# An antibody Fv against a RelE/ParE family toxin, mutation by mutation

The surface covered by this antibody Fv centred on an exposed loop of its target, a type II toxin-antitoxin system RelE/ParE family toxin. From there it spread across strands bearing both hydrophobic and charged side chains and reached the toxin's C-terminal tail.

Target sequence: MTYKLVVSDEVKKQLKKMDKHVGLMLAKDIKKRLDGLNNPRQFGKALTGQYKGLWRYRVGNYRVICDIVDNEMIILALEVGHRKEIYKR

Starting Fv: VH: QVQLVQSGAEVKKPGASVKVSCKASGYRVTIKAIHWVRQAPGQGLEWVGWIKFFRGRTFYAQKFRGRVTMTRDTSISTAYMELSRLRSDDTAVYYCARFPSEGESDYIAEAPWGRGTLVTVSS VL: QAVLTQPPSVSGAPGQRVTISCTGSSSNIGAGSSVHWYQQLPGTAPKLLIYENNNRASGVPDRFSGSKSGTSASLAITGLQAEDEADYYCQSDDPSLNVDVFGGGTQLTVL

The predicted pose of the binder on its target:
């Protein structure tokens, strides 16, 4: 029983804004890390405060903020960015 | 910068409902929670719950479940908190706020609060 | 449950150091939750003072500091000034109940 990664339009836009090589490699790495997990909460961190109810994953120096939607068995990637920048947005 | 602008004071009778608005100006509010906190006269802060613009997700403190409804209108960046079956002990200033969250960056956290909406429940 | 315990009041003379304690439990501060501190002047909304245990918010002087250990946190104010007279609240989350919790508040009086 596994969760499917779904990438939001916002994440697609964020990846497209990056250097082409970085964006393609990051997209590949995000999929490799998150798609098909059977326990997605094990590999992420529950966020607090204004990000309450969301989860953060680390992919190198990048962070992916996700919603875990159990009744649909999906991990919805909502934002991606460099660790120094993503929380400023 | 993010600013939270709340609706004006309300006077209500017991048994009525009140709906307080909170307009969030700023960038990226869609996935971030707006928290609601109330403060009765001379008392401390009491957390009511949160709402997010994205998918309209909510979470309420147990004390308020069944009486509070939080909604939002993403087109005008406005969150709402409605409290029904009002009692005199619901008299309080109701704040909307963003809370600090963990980050790995060197940014200085901004956690703005609205100025508050006084709701007075009296017969 | 959910309520972080603060002394109801503290006082100090100008120039002195005061501390305000915030005692939680194993389900909130003791579970590793960060602690935030707010200053509330009379008739105003709370203003963030300290976030993530020990980081000062923008414009907060360095005489304000925070710390956390075990199930408790502390706000320290050195060089106490008349304008520090306010109510102070600590805040944390409780991941076991999935709620946010505040302390009861501490009224600081500058003598």
């Amino acid at each position: 029983m596994t969760y499917k990664l779904v990438v939001s339009d916002e994440v697609k836009k964020q990846l497209k804004k990056m250097d082409k090589h970085v964006g393609l490699m990051l997209a590949k790495d995000i999929k490799k890390r998150l798609d098909g997990l059977n326990n997605p909460r094990q590999f992420g961190k529950a966020l607090t405060g204004q990000y309450k109810g969301l989860w953060r994953y680390r992919v190198g120096n990048y962070r992916v903020i996700c919603d875990i939607v159990d009744n649909e068995m999906i991990i919805l990637a909502l934002e991606v960015g460099h660790r120094k920048e993503i929380y400023k947005r | 910068q993010v600013q939270l602008v709340q609706s004006g004071a309300e006077v209500k009778k017991p048994g009525a409902s009140v709906k307080v608005s909170c307009k969030a100006s700023g960038y990226r509010v869609t996935i971030k929670a707006i928290h609601w906190v109330r403060q009765a006269p001379g008392q401390g802060l009491e957390w009511v719950g949160w709402i997010k613009f994205f998918r309209g997700r909510t979470f309420y403190a147990q004390k308020f479940r069944g009486r509070v409804t939080m909604t939002r209108d993403t087109s005008i960046s406005t969150a709402y908190m409605e409290l029904s079956r009002l009692r005199s002990d619901d008299t309080a200033v109701y704040y909307c706020a963003r809370f600090p969250s963990e980050g790995e960056s060197d940014y200085i956290a901004e956690a703005p609060w609205g100025r508050g909406t006084l709701v007075t429940v009296s017969s | 449950q959910a309520v972080l315990t603060q002394p109801p009041s503290v006082s100090g003379a100008p120039g002195q150091r005061v501390t305000i304690s915030c005692t939680g439990s194993s389900s909130n501060i003791g579970a590793g939750s960060s602690v935030h501190w707010y200053q509330q002047l009379p008739g105003t909304a709370p203003k963030l003072l300290i976030y993530e245990n020990n980081n000062r918010a923008s414009g907060v002087p360095d005489r304000f500091s925070g710390s956390k250990s075990g199930t408790s946190a502390s706000l320290a104010i050195t060089g106490l000034q008349a304008e520090d007279e306010a109510d102070y609240y600590c805040q944390s989350d409780d991941p076991s109940l999935n709620v946010d919790v505040f302390g009861g508040g501490t009224q600081l009086t500058v003598l």

All the complexes were modelled, and every binding outcome is a prediction drawn from them rather than a measurement. HC and LC mark the binder's heavy and light chains, numbered sequentially rather than by an antibody scheme. Each mutant was made from the best design so far, called the baseline, and compared with it.

## HC R98L

HC R98, at the base of CDR-H3, hydrogen-bonded to Q50 in the target's central loop. Next to the starting baseline, the R98L mutant was predicted to bind far better, and it became the new baseline.

The leucine packed against target Q50. Around it, HC K32 gained hydrogen bonds to target Q50 and Y51, and the HC F99 backbone gained one to Q50, although HC E102 lost its salt bridge to target K45. A smaller, uncharged side chain probably let the loop settle against better partners.

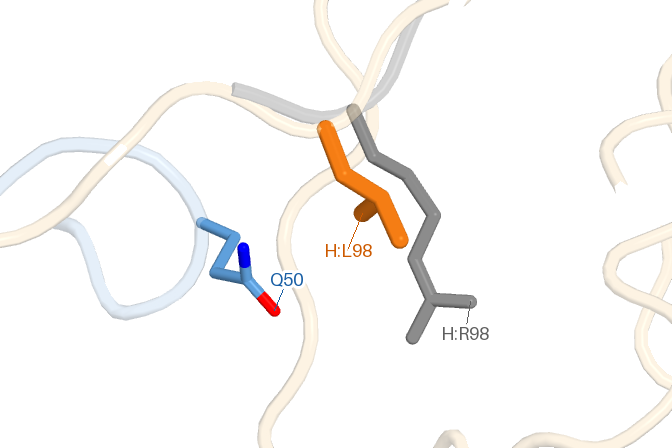
HC R98L beside target Q50, with the old side chain in gray, the new one in orange and the target in blue. In every panel, a dashed line is a polar contact in that particular model; the discussion ignores those that don't recur across predictions.

## HC K52Q

In the baseline, HC K52 of CDR-H2 only grazed target K52, G53, L54 and D67. The K52Q mutant was computed to bind more strongly, and the mutation was carried forward with HC R98L.

Glutamine also lay lightly against target K52, G53 and L54. HC R57 gained a hydrogen bond to the backbone of target G53, while HC A33 lost its packing against target Q50. The benefit may have come from removing a positive charge near a target lysine, since the glutamine itself touched so little.

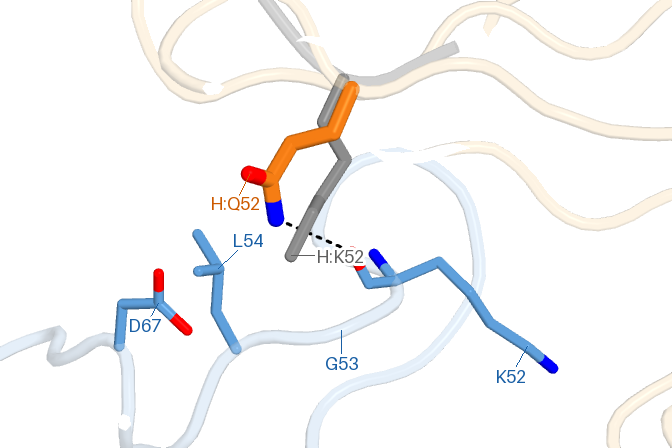
HC K52Q with target K52, G53, L54 and D67.

## HC F54D

HC F54 in CDR-H2 rested on the target's strands, against D67, L76 and L78. Relative to the baseline, F54D did not appreciably alter the predicted association, and it was not kept.

The aspartate gave up that packing and sat near the like charge of target D67, while HC K32 picked up packing on target Q50. The contacts do not readily explain why so unfavorable an exchange was tolerated.

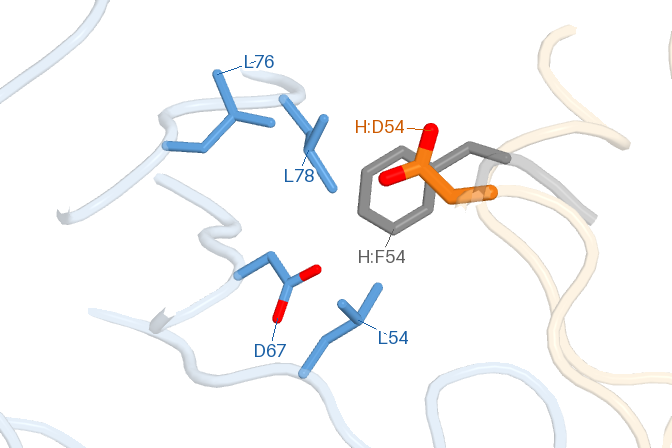
HC F54D with target L54, D67, L76 and L78.

## HC F99L

HC F99 in CDR-H3 lay against target G49 and used its backbone to hydrogen-bond with target Q50. Predicted binding stayed about level with F99L, so the baseline stood.

Leucine lost the G49 contact but preserved the backbone bonds. Packing appeared between HC K32 and target Q50, and between LC D93 and target T48. Another hydrophobic side chain apparently served as well as the ring.

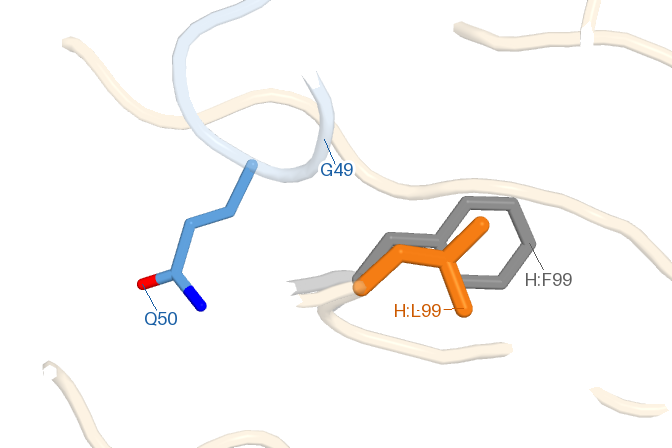
HC F99L with target G49 and Q50.

## LC N98D

LC N98 in CDR-L3 made only glancing contact with target K52. The N98D mutation was expected to leave the Fv about as able to bind, and it was not adopted.

The aspartate remained just as peripheral. Target K52 already formed salt bridges with LC D93 and D100, so a further carboxylate probably had little to add.

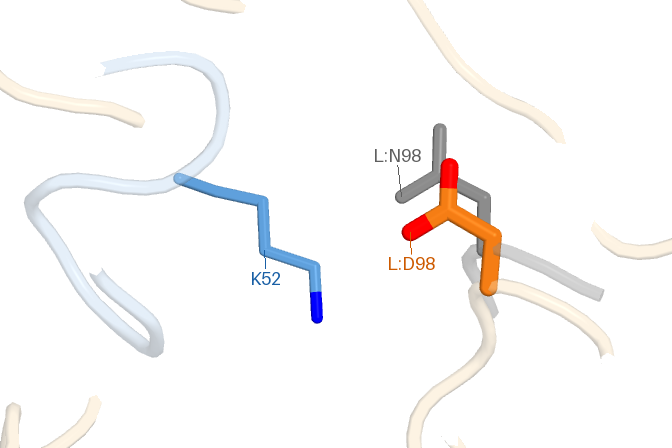
LC N98D with target K52.

## HC W50E

HC W50 in CDR-H2 packed against target K52. Beside the baseline, the W50E mutant was predicted to bind far worse, and tryptophan stayed.

The modelled pose changed, and the glutamate formed a salt bridge with target K13, outside the original site. HC R55 lost its packing on target V69, and HC R57 its hydrogen bond to the target G53 backbone. The broad indole probably gave the lysine's aliphatic stem a surface to lie on and helped hold the orientation, which a carboxylate could not do.

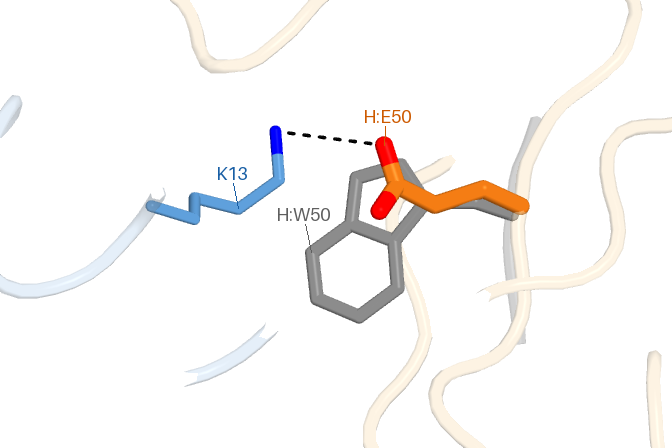
HC W50E with target K13, the old binder superimposed on the new pose.

## HC Y107S

HC Y107 in CDR-H3 leaned on target K84, near the C terminus. When evaluated, Y107S had about the same computed binding strength as the baseline and was set aside.

Serine hydrogen-bonded to the backbone of target R83 and touched target Y87. HC Y27 and K32 added contacts with target Q50, while HC R28 lost its packing on target E10. These exchanges may have offset the loss of the ring.

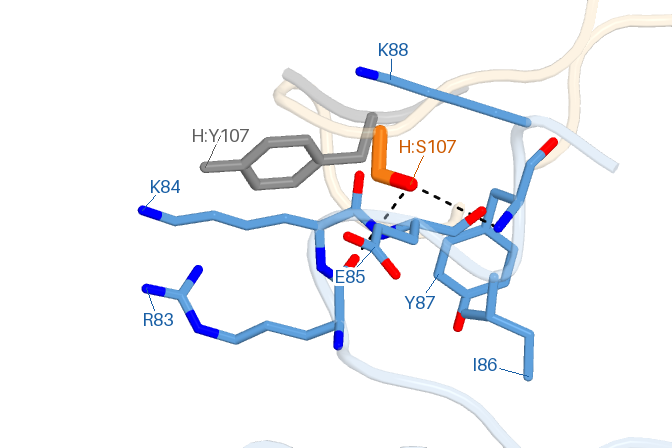
HC Y107S with target R83 through K88.

## HC F99Q

The baseline still had HC F99, with its ring on target G49 and its backbone bonded to target Q50. F99Q weakened the predicted association and was discarded.

Glutamine retained those contacts, so they do not explain the drop. Farther off, HC I31 lost its packing on target L54, and HC Y27 gained contacts with target E79 and R89. Given that leucine was tolerated, this position may need hydrophobic character to support the surrounding loops.

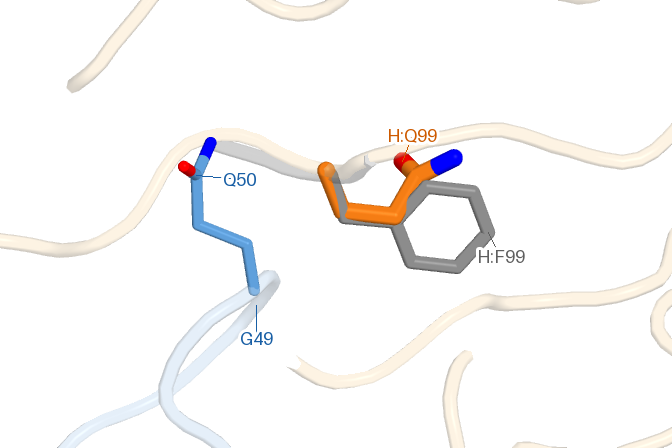
HC F99Q with target G49 and Q50.

## HC K32I

HC K32 in CDR-H1 packed along target Y51 and hydrogen-bonded to target Q50 and the backbone of R89. With K32I, predicted binding dropped, and the lysine was retained.

Isoleucine scarcely reached Q50 and Y51, and new packing of HC V2 on target R89 evidently did not compensate. A branched hydrocarbon cannot donate the hydrogen bonds that tied the target's loop to its tail, which is the likely reason.

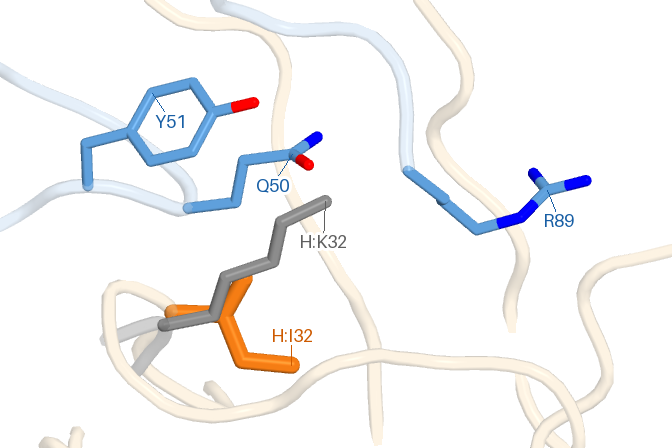
HC K32I with target Q50, Y51 and R89.

## HC A109Y

HC A109 in CDR-H3 shared a main-chain hydrogen bond with target Y87. The A109Y mutant was modelled as about equally able to bind, leaving the baseline unchanged.

Tyrosine lost that bond and merely brushed Y87, but HC Y107 now packed there, and HC K32 packed on target Q50. The extra bulk seemed to be accommodated without finding a useful surface.

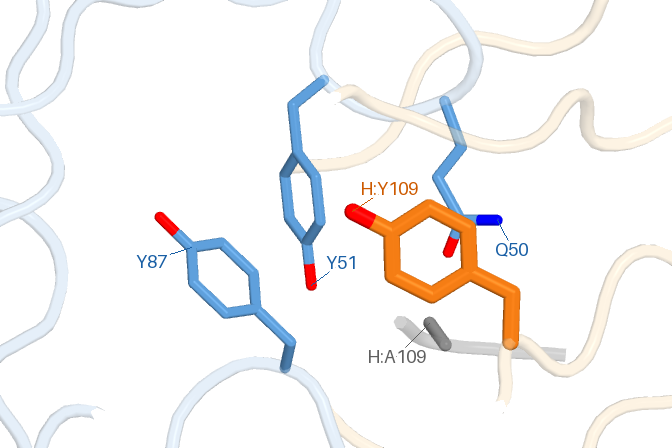
HC A109Y with target Q50, Y51 and Y87.

## HC I31L

HC I31 in CDR-H1 sat in a largely hydrophobic patch formed by target Y51, L54, L78 and E79. Compared with the baseline, the I31L mutant was predicted to bind about equally well and was not taken forward.

Leucine covered the same residues and also reached target I65. HC R57 gained a hydrogen bond to the target I68 backbone, and HC R28 lost its packing on target E10. The patch appeared to accept either branching pattern.

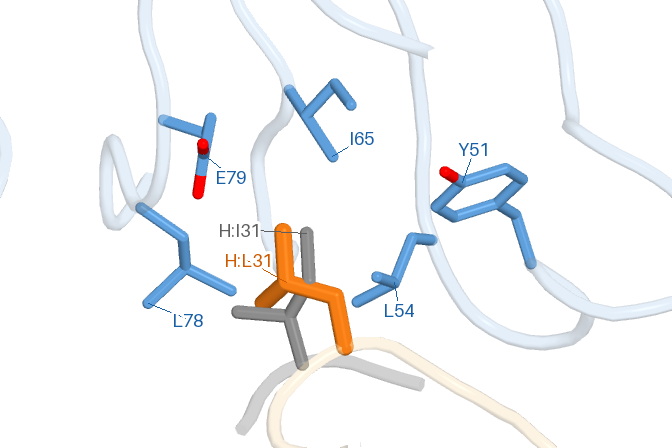
HC I31L with target Y51, L54, I65, L78 and E79.

## HC F54R

This mutation put a positive charge where the HC F54 ring met target D67, L76 and L78. The mutant was computed to bind about as strongly as the baseline, which remained in place.

Arginine formed a salt bridge with D67 and packed on L78. HC Y27 and R28 gained contacts with target E79 and L78 respectively, but HC I31 lost its packing on target L54 and L78. With phenylalanine, aspartate and arginine all comparable, this side chain probably mattered little.

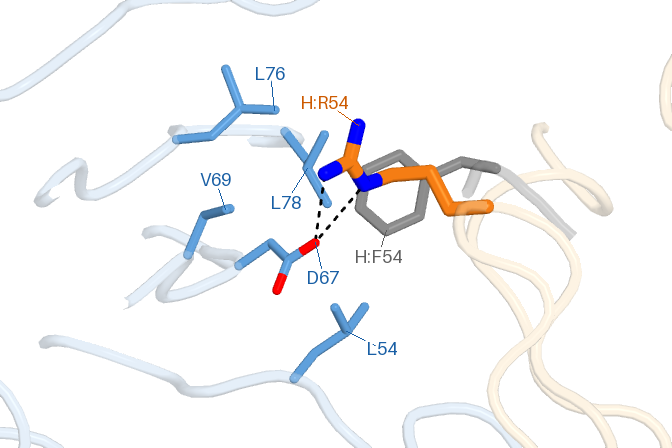
HC F54R with target L54, D67, V69, L76 and L78.

## HC K32W

Here a large aromatic ring replaced HC K32, which linked target Q50, Y51 and R89. Relative to the baseline, K32W weakened the modelled association and was rejected.

Despite its size, tryptophan only skimmed Q50 and Y51. Backbone hydrogen bonds from HC F99 and E110 to target Q50 also disappeared, suggesting that the ring disturbed the loop's seating as well as removing the lysine's bonds.

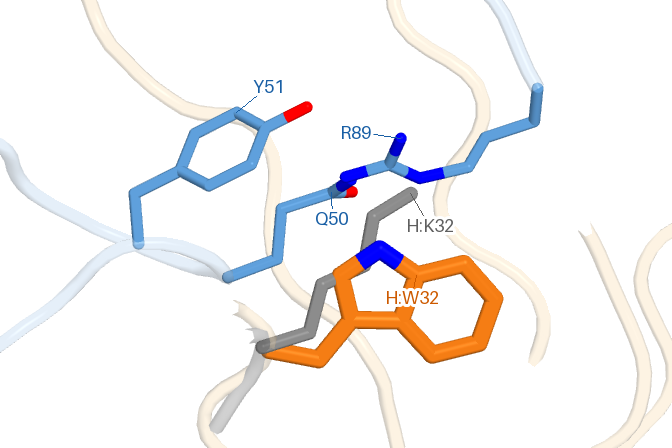
HC K32W with target Q50, Y51 and R89.

## HC K32H

K32H placed a shorter polar side chain where HC K32 lay on target Y51 and bonded to Q50 and R89. Predicted binding fell, and the baseline held.

Histidine packed against Q50 and Y51 without reproducing the hydrogen bonds, and HC R28 lost its packing on target E10. Packing alone seemed insufficient without lysine's reach and charge.

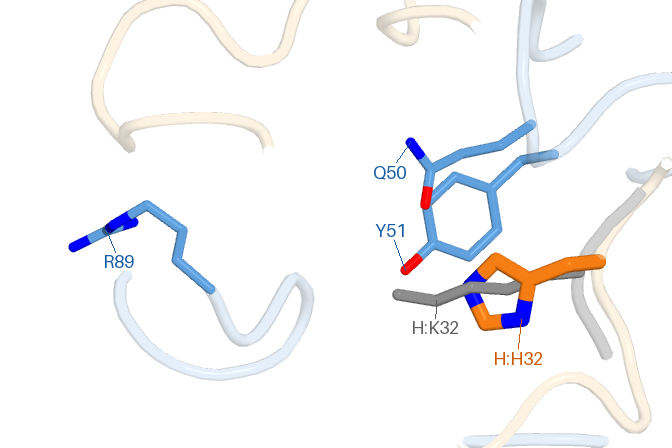
HC K32H with target Q50, Y51 and R89.

## HC K32A

K32A cut HC K32, the partner of target Q50, Y51 and R89, back to a methyl group. The mutation was expected to leave the Fv less able to bind, and it was not kept.

Alanine made only faint contact with Q50, and HC R28 again lost its packing on target E10. Since small and large replacements alike fared worse, the missing amino group is a likelier explanation than crowding.

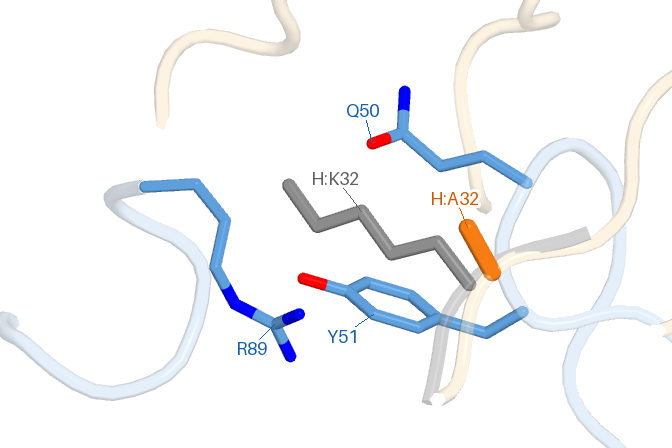
HC K32A with target Q50, Y51 and R89.

## HC R98L/K52Q and the target's preferences

The best design overall was HC R98L/K52Q, predicted to bind far better than the start, although its modelled interface carried only moderate confidence.

Final Fv: VH: QVQLVQSGAEVKKPGASVKVSCKASGYRVTIKAIHWVRQAPGQGLEWVGWIQFFRGRTFYAQKFRGRVTMTRDTSISTAYMELSRLRSDDTAVYYCALFPSEGESDYIAEAPWGRGTLVTVSS VL: QAVLTQPPSVSGAPGQRVTISCTGSSSNIGAGSSVHWYQQLPGTAPKLLIYENNNRASGVPDRFSGSKSGTSASLAITGLQAEDEADYYCQSDDPSLNVDVFGGGTQLTVL

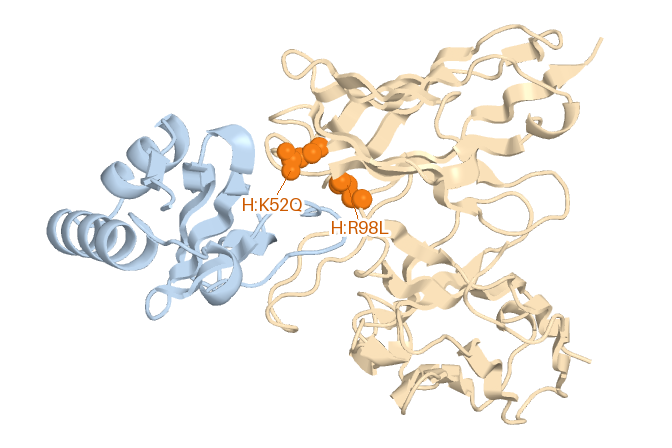
The whole final complex, with the target in pale blue, the binder in pale orange and the HC R98L/K52Q side chains as orange spheres.

The predictions favored a binder that held the target loop from G49 to K52 closely. That meant leucine over arginine at HC 98 against target Q50, lysine at HC 32 to bridge loop and tail, and a hydrophobic residue, phenylalanine or leucine, at HC 99. Around target K52, they favored tryptophan at HC 50 and neutral glutamine over lysine at HC 52. LC D93, LC D100 and HC E104 formed salt bridges with basic target residues, but their contribution was not tested.

Either isoleucine or leucine suited the hydrophobic patch at HC 31, while HC 54, HC 107, HC 109 and LC 98 tolerated the mutations tried without benefit. The predictions argued against positive charge at HC 98 or 52, glutamine at HC 99, replacing HC K32 and, especially, exchanging HC W50 for glutamate.